# A Nanobody on 6-Carboxy-5,6,7,8-tetrahydropterin Synthase: Reading an Interface Mutation by Mutation

A glutamate at the end of a helix is the most distinctive residue of this site: a negative charge beside a largely greasy surface. The target is 6-carboxy-5,6,7,8-tetrahydropterin synthase from a member of the Planctomycetota, and the binder is a nanobody, a single antibody domain that reaches its target mainly through three loops, CDR1, CDR2 and CDR3.

Target sequence: MLVVVYQLSVKTSFSAAHALVLSGKREQVHGHDWHLTVLVEGAVLDEDGLLCDFHALESLVDRIVAPFRNADLNAAEAFSGRNPSAENVVEFIGRALVLELPAEIRLARISVTEAPGCVAHWIPDHADERIIP

Starting design: QVQLVESGGGLVQAGGSLRLSCAASGYTDSISIMGWYRQAPGKERELVAGIGSIFDRTYYADSVKGRFTISRDNAKNTVYLQMNSLKPEDTAVYYCAAQGFSSTSPSYWGQGTQVTVSS

Predicted starting complex, target first:
Amino acid sequence: MLVVVYQLSVKTSFSAAHALVLSGKREQVHGHDWHLTVLVEGAVLDEDGLLCDFHALESLVDRIVAPFRNADLNAAEAFSGRNPSAENVVEFIGRALVLELPAEIRLARISVTEAPGCVAHWIPDHADERIIP
Amino acid sequence: QVQLVESGGGLVQAGGSLRLSCAASGYTDSISIMGWYRQAPGKERELVAGIGSIFDRTYYADSVKGRFTISRDNAKNTVYLQMNSLKPEDTAVYYCAAQGFSSTSPSYWGQGTQVTVSS
Repeated sequence: MLVVVYQLSVKTSFSAAHALVLSGKREQVHGHDWHLTVLVEGAVLDEDGLLCDFHALESLVDRIVAPFRNADLNAAEAFSGRNPSAENVVEFIGRALVLELPAEIRLARISVTEAPGCVAHWIPDHADERIIP
Repeated sequence: QVQLVESGGGLVQAGGSLRLSCAASGYTDSISIMGWYRQAPGKERELVAGIGSIFDRTYYADSVKGRFTISRDNAKNTVYLQMNSLKPEDTAVYYCAAQGFSSTSPSYWGQGTQVTVSS
């Protein structure tokens, strides 16, 4: 039996600075715009024909990234003890989304562009995303 | 800062019901997940139930599924735990907890309310 899967995406951006430690050396702090794309999917529509409310999804994303806006990511608790690389940033945001998304909706992929043409993707391993510590 | 105040604990016979309430105040827009943990004497604090702030996504420990229901009243910034079919092993101090959107664990805790289930 074929299952119809709907996908929705939302995009947002935030300005943030970071400095990476590379080969034991900390680079200078630099800022740029981070462009985030969130792709969710599911098979079940509600009575109004919606997979989910786009405004609710946008609100969730905005609240997750709010502490990063106009901030130094190296100072964020989320990146204590590790580089705020594009990979680590996109994974953190993705894991936070998975905790809040409705059970019938899954995060298919989340992507962040740190620079033009440079995109980091995170595709969740759904075996681990349901744990609340 | 966020402050959490629990209420509704007490003594109840096995098979009975209780409803716990947790009122949140302060910067409540920062809360991603609110919920309940419990701690029995000599045991570690464990998650009982949680609810997300945007989609009302719910989580339950396996030991309480089907018996406990978590719910939210957004107008009152209050989360409720309806506990039905209570068992003696549900006896514990129940703590309300809240977790921010950028956190992996609760940052705010209530003072706790005792629930005692007699056989």

Residues are numbered sequentially along each chain, not by an antibody scheme. The glutamate is the target's Glu100. Around it lie Leu60, Arg63 and Ile64 on one helix, Phe92, Arg95, Ala96 and Leu99 on another, and loop residues including Leu101, Pro102, Ile132 and Pro133.

In the starting design's model, binder Ser32 (CDR1) and Ser53 (CDR2) hydrogen-bond to Glu100. Binder Ile54 and Phe55 cover the greasy helix surface, Arg57 and Tyr59 reach target backbone, and Phe101 in CDR3 sits against Leu60, Arg63 and Ile64.

Structures and outcomes alike are computed, not measured: each reported change in binding reflects how a structure prediction model rates that variant's interface. Each design is compared with the best design so far, and replaces it only if it is rated better.

## 1. S32N and I33L

This design carries two neighbouring CDR1 mutations, S32N and I33L, and together they are predicted to weaken binding greatly. The starting design stays the best design so far. There, binder Ser32 hydrogen-bonds to the target's Glu100 and binder Ile33 packs against the target's Leu99. The model no longer places either new side chain with confidence. Both replacements keep the general character of the originals, so the polarity of one and the greasiness of the other are evidently not enough; the pair does not show which mutation matters more.

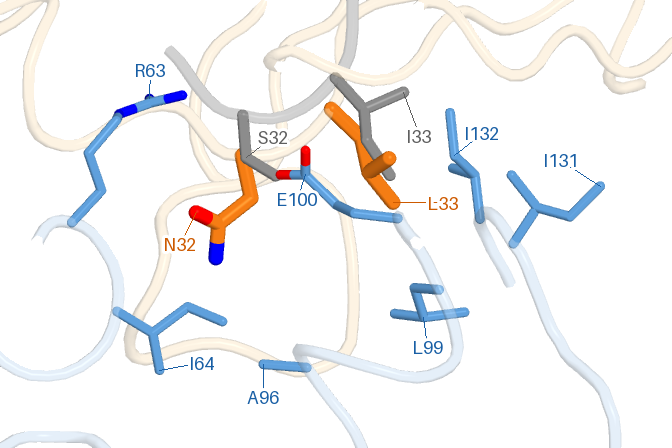
S32N and I33L near target residues Leu99 and Glu100, with the old side chains in gray, the new ones in orange and the target's residues in blue. These views use one predicted model apiece and draw its polar contacts as dashes; the text goes by what most predictions agree on, which may be fewer bonds.

## 2. S53T

The mutation S53T, in CDR2, is predicted to be severely damaging, and the starting design is kept. Binder Ser53 makes two hydrogen bonds to the target's Glu100, one from its backbone and one from its side chain. Threonine also has a hydroxyl and adds only a methyl group, yet its position in the model is uncertain. The contacts do not explain so large a loss, but they show that a hydroxyl alone does not secure this position.

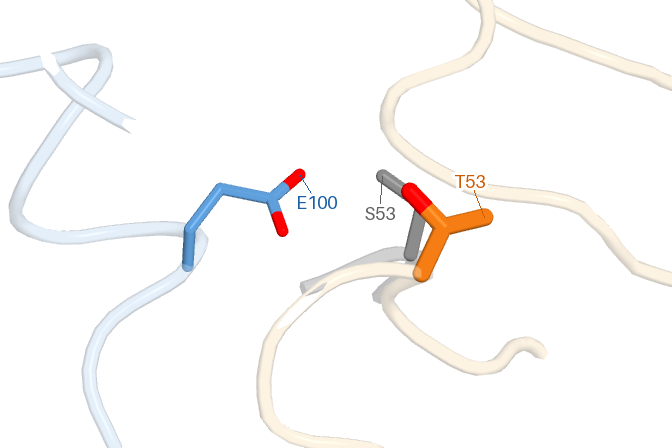
S53T beside the target's Glu100.

## 3. I33Y and Y59P

Here I33Y in CDR1 is combined with Y59P in CDR2, and the modelled interface deteriorates sharply. The best design so far is unchanged. Binder Ile33 had packed on the target's Leu99, while binder Tyr59 had hydrogen-bonded to the backbone of Leu99 and packed on Ile132. Neither replacement is placed reliably. Proline has no aromatic ring and no hydroxyl, which may contribute, but the two effects cannot be separated.

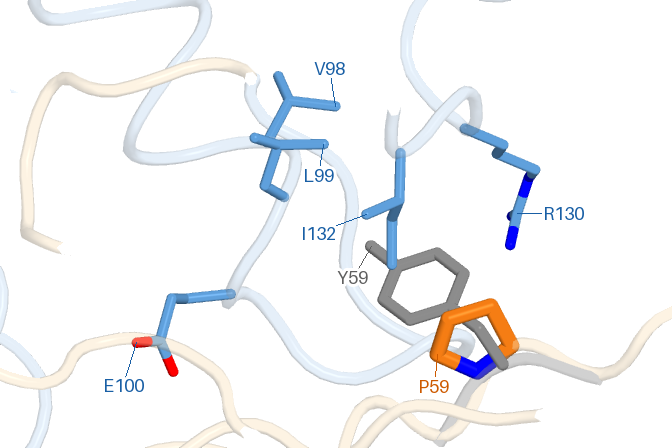
Y59P laid onto the earlier design's pose, near target residues Leu99, Arg130 and Ile132.

## 4. S102R

S102R, in CDR3, causes a large predicted loss of affinity, so the starting design remains in place. Binder Ser102 is small; its side chain hydrogen-bonds to the backbone of the target's Ile64, and it packs on Phe92. Arginine is long and positively charged, and the model finds no dependable position for it. A likely reason is that this much added size and charge does not suit a spot occupied by a small side chain.

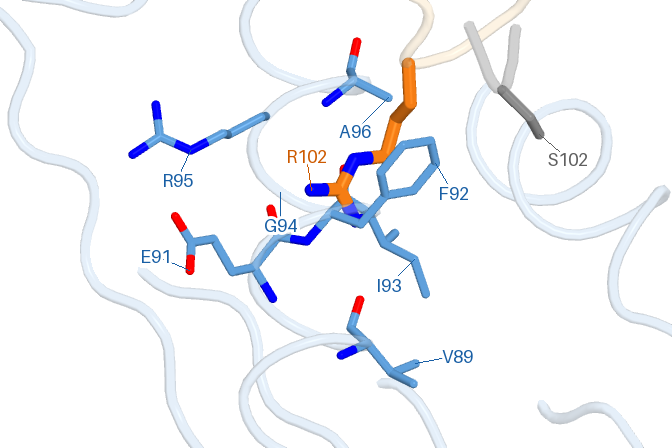
S102R laid onto the earlier design's pose, near target residues Phe92, Arg95 and Ala96.

## 5. Y59F

The mutation Y59F removes only the hydroxyl of binder Tyr59, and it is predicted to be tolerated, with affinity about the same. With no gain, it is not carried forward. The tyrosine's hydrogen bond to the backbone of the target's Leu99 disappears, and phenylalanine makes only light contact with Leu99, Ile131 and Ile132. That the rating holds suggests the aromatic ring matters more here than the hydroxyl.

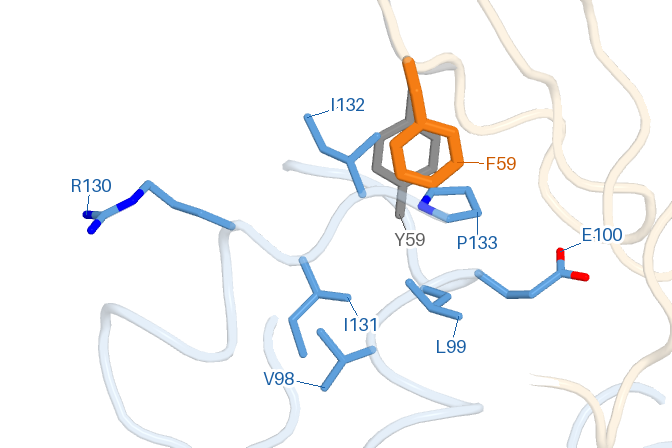
Y59F near target residues Leu99, Ile131 and Ile132.

## 6. Y59V

At the same CDR2 position, Y59V is predicted to weaken binding by a wide margin, and the starting design is retained. Valine is greasy but much smaller than tyrosine and has no ring. The hydrogen bond to the backbone of the target's Leu99 cannot form from its side chain, and the model gives no trustworthy view of what replaces the packing on Ile132. Since phenylalanine is accepted here, the missing aromatic bulk is the likelier cause.

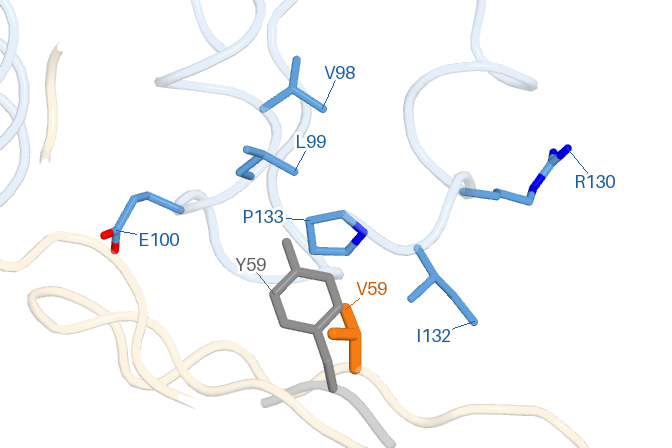
Y59V near target residues Leu99, Arg130 and Ile132.

## 7. F101E

F101E puts a negative charge in CDR3 and is predicted to be highly damaging; the best design so far does not change. Binder Phe101 packs on the target's Leu60, Arg63 and Ile64. Glutamate's placement is too uncertain to read, so any new contact with Arg63 is unknown. The loss is consistent with a charged, non-aromatic side chain being a poor substitute for a ring beside two greasy residues.

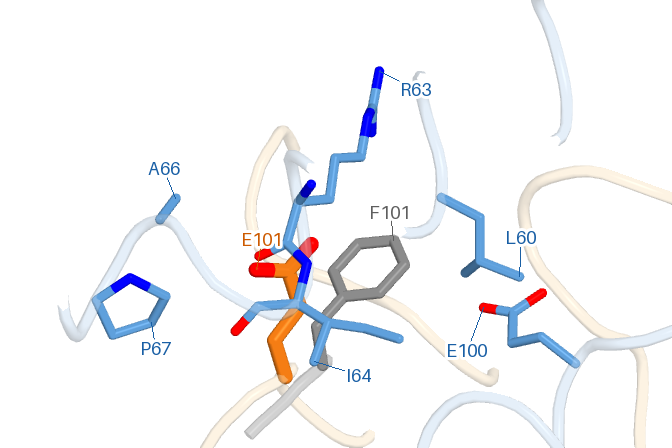
F101E laid onto the earlier design's pose, near target residues Leu60, Arg63 and Ile64.

## 8. Y59E

With Y59E, predicted affinity decreases plainly, and the mutation is set aside. The starting tyrosine touches the target's Leu99 through a hydrogen bond to its backbone and packs on Ile132. Where glutamate goes is unclear in the model. Like valine, it lacks an aromatic ring, and it also brings a charge to a partly greasy neighbourhood, which may explain the loss.

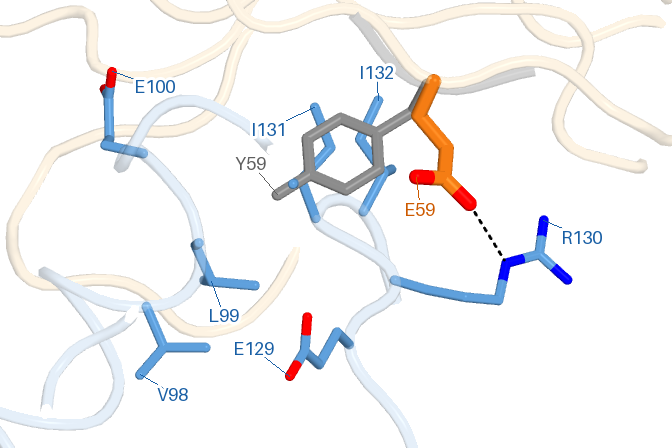
Y59E near target residues Leu99, Arg130 and Ile132.

## 9. S105H

The CDR3 mutation S105H leaves the modelled interface about as good as before, so the starting design is still the one to beat. Binder Ser105 packs on the target's Pro133, whereas histidine makes no lasting contact with the target. The natural inference is that the contact with Pro133 contributes little to the rating.

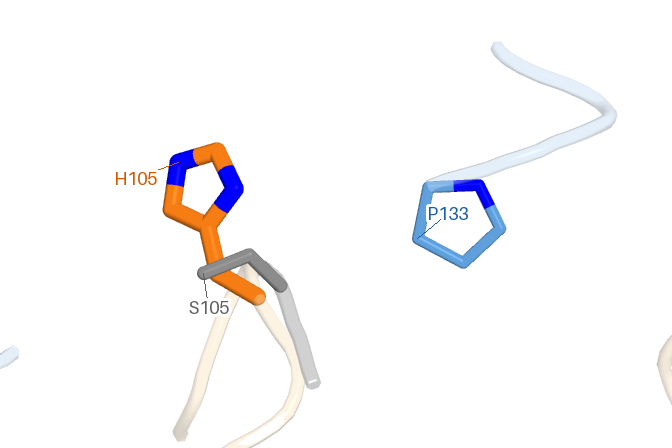
S105H beside the target's Pro133.

## 10. Q99K

Q99K, at the start of the CDR3 contact region, is predicted to strengthen binding greatly and becomes the best design so far. The contacts give little hint of why. Binder Gln99 only grazes the target's Leu99 and Pro133, and lysine only grazes Leu99. Elsewhere, binder Phe101 loses its packing on Leu60 and binder Ser102 its packing on Phe92. The new side chain is positively charged, but no contact in the model ties that charge to the gain.

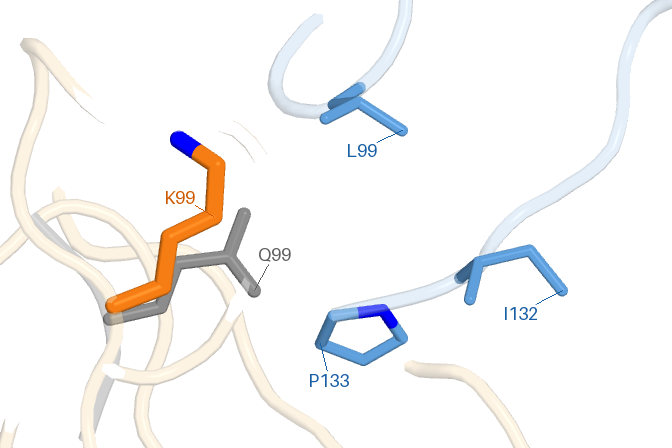
Q99K near target residues Leu99, Ile132 and Pro133.

## 11. G52F

Made on the Q99K design, G52F is predicted to weaken binding severely and is dropped. Binder Gly52, in CDR2, lightly touches the target's Glu100. Phenylalanine replaces a residue that has no side chain with a large aromatic one, and the model cannot settle its position. Added bulk where there was none is a reasonable explanation.

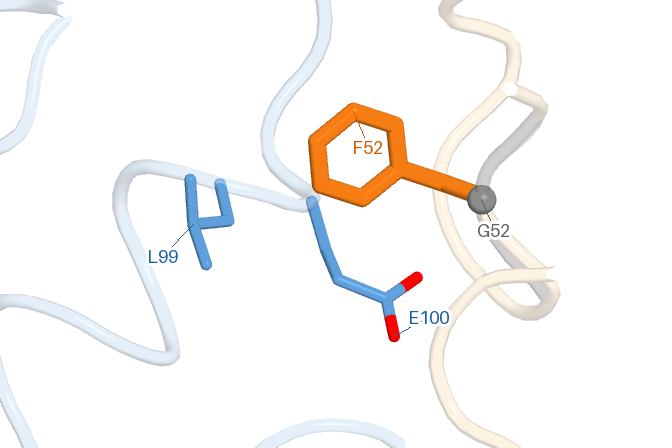
G52F laid onto the earlier design's pose, near target residues Leu99 and Glu100.

## 12. G100A and F101Y

This design joins two adjacent CDR3 mutations, G100A and F101Y, and the modelled interface improves plainly. It becomes the best design so far. Binder residue 100 has no steady contact with the target before or after. Binder Tyr101 keeps the packing on the target's Arg63 and Ile64, adds Leu60 and Glu100, and hydrogen-bonds to Glu100. Binder Ser103 also gains a hydrogen bond to Glu77, while binder Asp29 loses its backbone hydrogen bond to Arg63. Tyrosine's ring plus a polar hydroxyl suits a site that is both greasy and charged, but the pair was tested only together, so the credit stays shared.

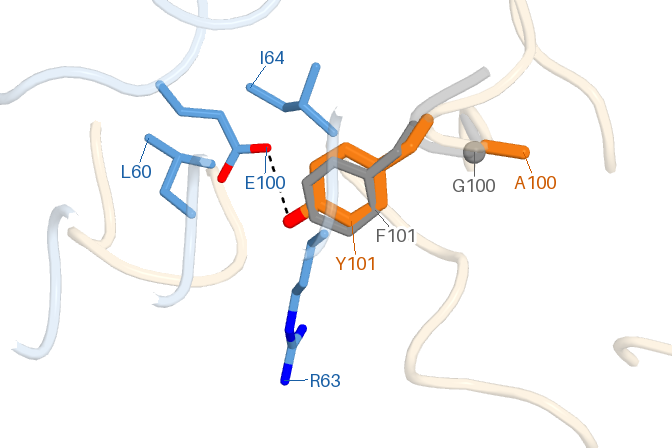
G100A and F101Y near target residues Leu60, Arg63, Ile64 and Glu100.

## 13. S53Y and Y59V

Combining S53Y with Y59V, both in CDR2, is predicted to be damaging, and the previous design is kept. Binder Tyr53 retains the backbone hydrogen bond to the target's Glu100 and packs on Arg63, but the side-chain hydrogen bond of Ser53 is gone. Binder Val59 merely skims Arg130, in place of tyrosine's contacts with Leu99 and Ile132. The hydrogen bonds of binder Ser32 and Tyr101 to Glu100 vanish too. Y59V alone was harmful in the starting design, so it may well contribute here; the share due to S53Y is unknown.

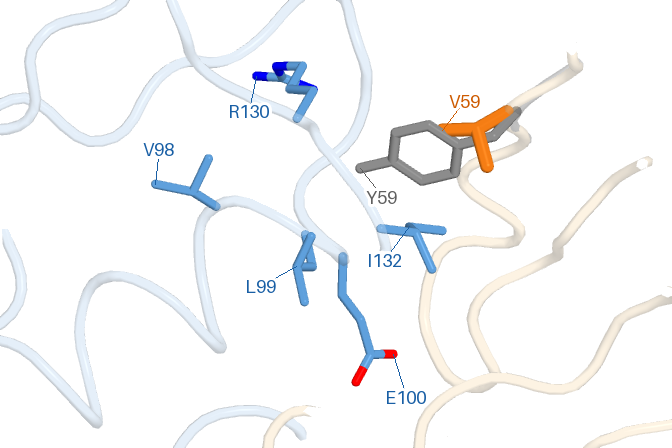
Y59V near target residues Leu99, Arg130 and Ile132.

## 14. I54V

I54V trims one carbon from a greasy CDR2 side chain and is predicted to be tolerated, neither helping nor hurting noticeably. The best design so far stands. Binder Val54 keeps every contact of Ile54: packing on the target's Ala56, Leu60 and Arg63, and a backbone hydrogen bond to Glu100. The two side chains are close in size and equally greasy, which fits the result.

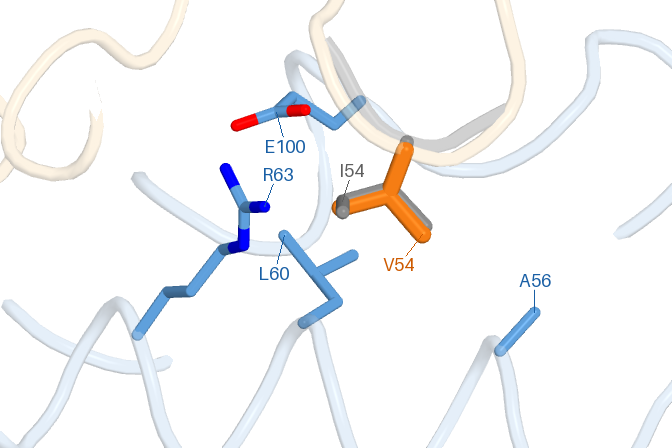
I54V near target residues Ala56, Leu60, Arg63 and Glu100.

## 15. R57H and Y59E

R57H and Y59E, again in CDR2, together lower the predicted affinity, and neither is adopted. Binder Arg57 packs on the target's Glu100, Leu101, Pro102 and Ala103 and hydrogen-bonds to the backbone of Leu101; histidine keeps only Leu101 and adds Arg130. Binder Glu59 finds contacts with Arg130, Ile131 and Ile132, including a hydrogen bond to the backbone of Ile132, but gives up Leu99. Y59E was harmful alone in the starting design, and histidine's shorter reach may add to the loss, though this pair cannot prove it.

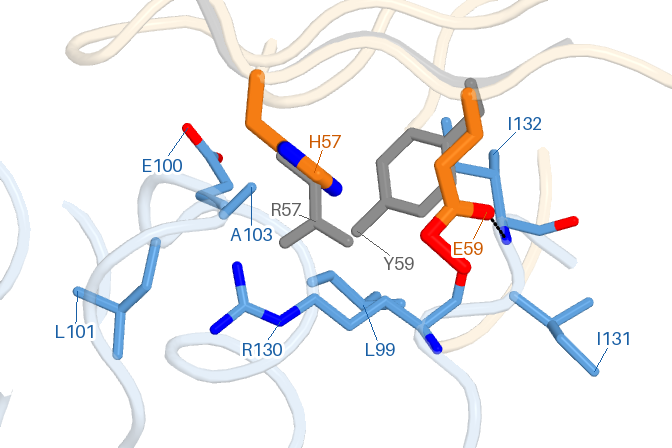
R57H and Y59E near target residues Glu100, Leu101, Arg130 and Ile132.

## 16. Y101E

Y101E returns glutamate to CDR3 position 101, now in place of tyrosine, and is predicted to be severely damaging. The design with Tyr101 is retained. That tyrosine packs on the target's Leu60, Arg63, Ile64 and Glu100 and hydrogen-bonds to Glu100. Glutamate again has no reliable position. As with F101E, the loss of an aromatic ring from a partly greasy site is a plausible cause.

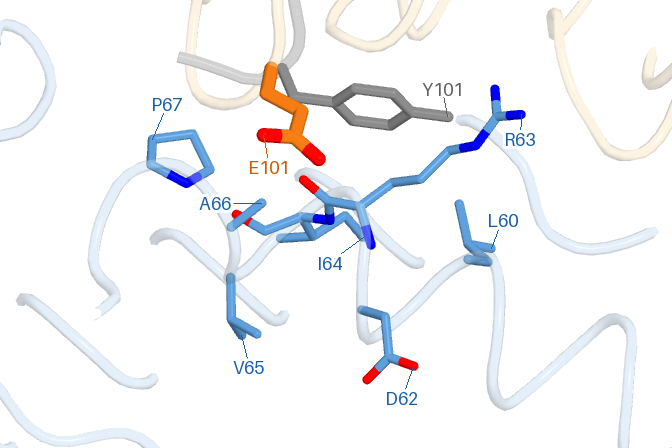
Y101E laid onto the earlier design's pose, near target residues Leu60, Arg63 and Ile64.

## 17. T104L

The CDR3 mutation T104L is predicted to be advantageous by a plain margin, and it is carried forward as the best design so far. Binder Thr104 packs only on the target's Phe92; leucine packs on Phe92, Arg95 and Ala96. There are trades elsewhere: binder Ser102 gains a hydrogen bond to Glu77 and Asp29 regains its backbone bond to Arg63, while Tyr101 loses its packing on Leu60 and its hydrogen bond to Glu100. A larger, greasier side chain covering more of this helix is the simplest explanation.

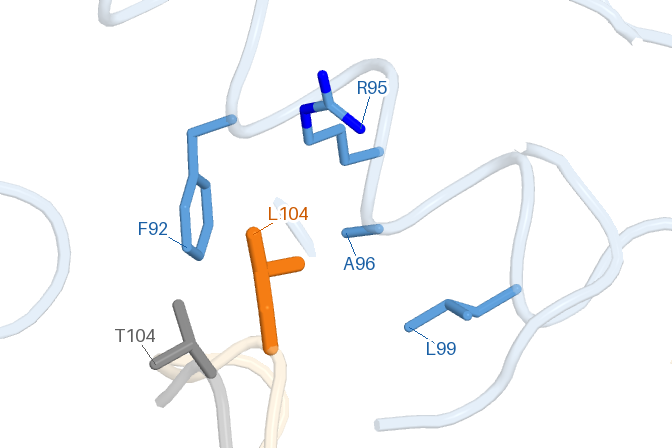
T104L near target residues Phe92, Arg95 and Ala96.

## 18. R57K

R57K swaps one positively charged CDR2 side chain for another, and the modelled interface is essentially unchanged, so the T104L design is kept. Binder Lys57 still hydrogen-bonds to the backbone of the target's Val98 and Leu101 and packs on Glu100, but it gives up the packing on Leu101, Pro102 and Ala103. Retaining a long, positive side chain probably accounts for the tolerance.

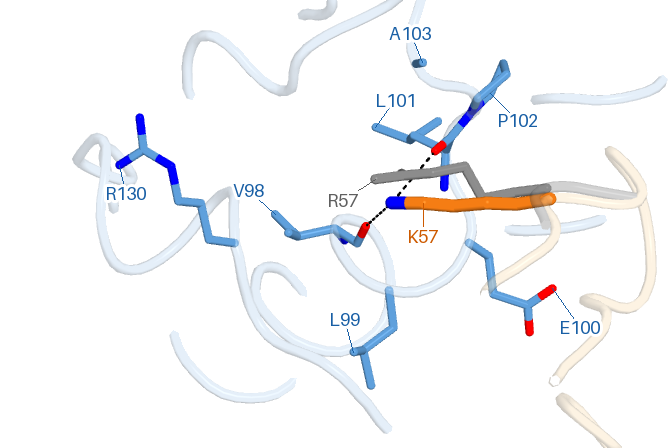
R57K near target residues Val98, Glu100, Leu101 and Pro102.

## The best design overall

The best design overall is the one reached with T104L. It carries Q99K, G100A, F101Y and T104L, all in CDR3, and its predicted binding is far better than that of the starting design.

Final design: QVQLVESGGGLVQAGGSLRLSCAASGYTDSISIMGWYRQAPGKERELVAGIGSIFDRTYYADSVKGRFTISRDNAKNTVYLQMNSLKPEDTAVYYCAAKAYSSLSPSYWGQGTQVTVSS

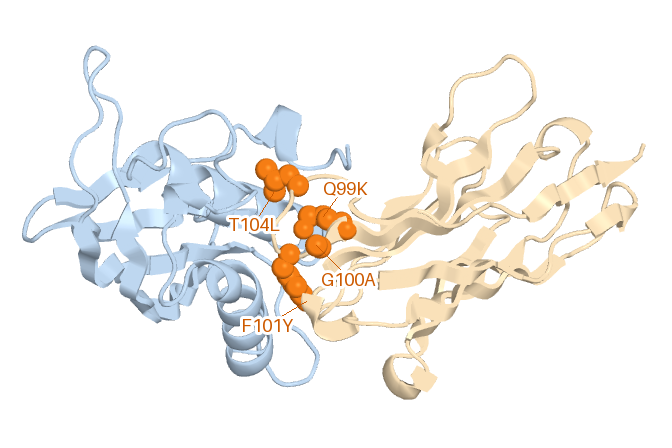
The whole final complex, with the target in pale blue, the binder in pale orange and the side chains that differ from the starting design as orange spheres.

## What this target wants from a binder

The predictions favor a binder that meets the target's Glu100 with small polar residues and covers the surrounding helices with greasy and aromatic ones. In CDR1, Ser32 and Ile33 are best left alone, although their replacements were tried only in combinations. In CDR2, Ser53 is worth keeping: even threonine is predicted to be costly. Gly52 should not be exchanged for a bulky aromatic residue.

Position 54 accepts isoleucine or valine, and position 57 accepts arginine or lysine, which suggests a long positive side chain there; histidine was tried only beside a harmful partner. Position 59 calls for an aromatic ring, with tyrosine and phenylalanine rated alike and valine and glutamate both worse.

In CDR3, position 101 needs an aromatic side chain and rejects glutamate. Tyrosine is the present choice, though its advantage over phenylalanine is not separated from G100A. Leucine at 104 is favored for its greasy cover of Phe92, Arg95 and Ala96. Lysine at 99 is strongly favored for reasons the contacts do not reveal. Position 102 should not be given a large charged side chain such as arginine, while position 105 appears to matter little.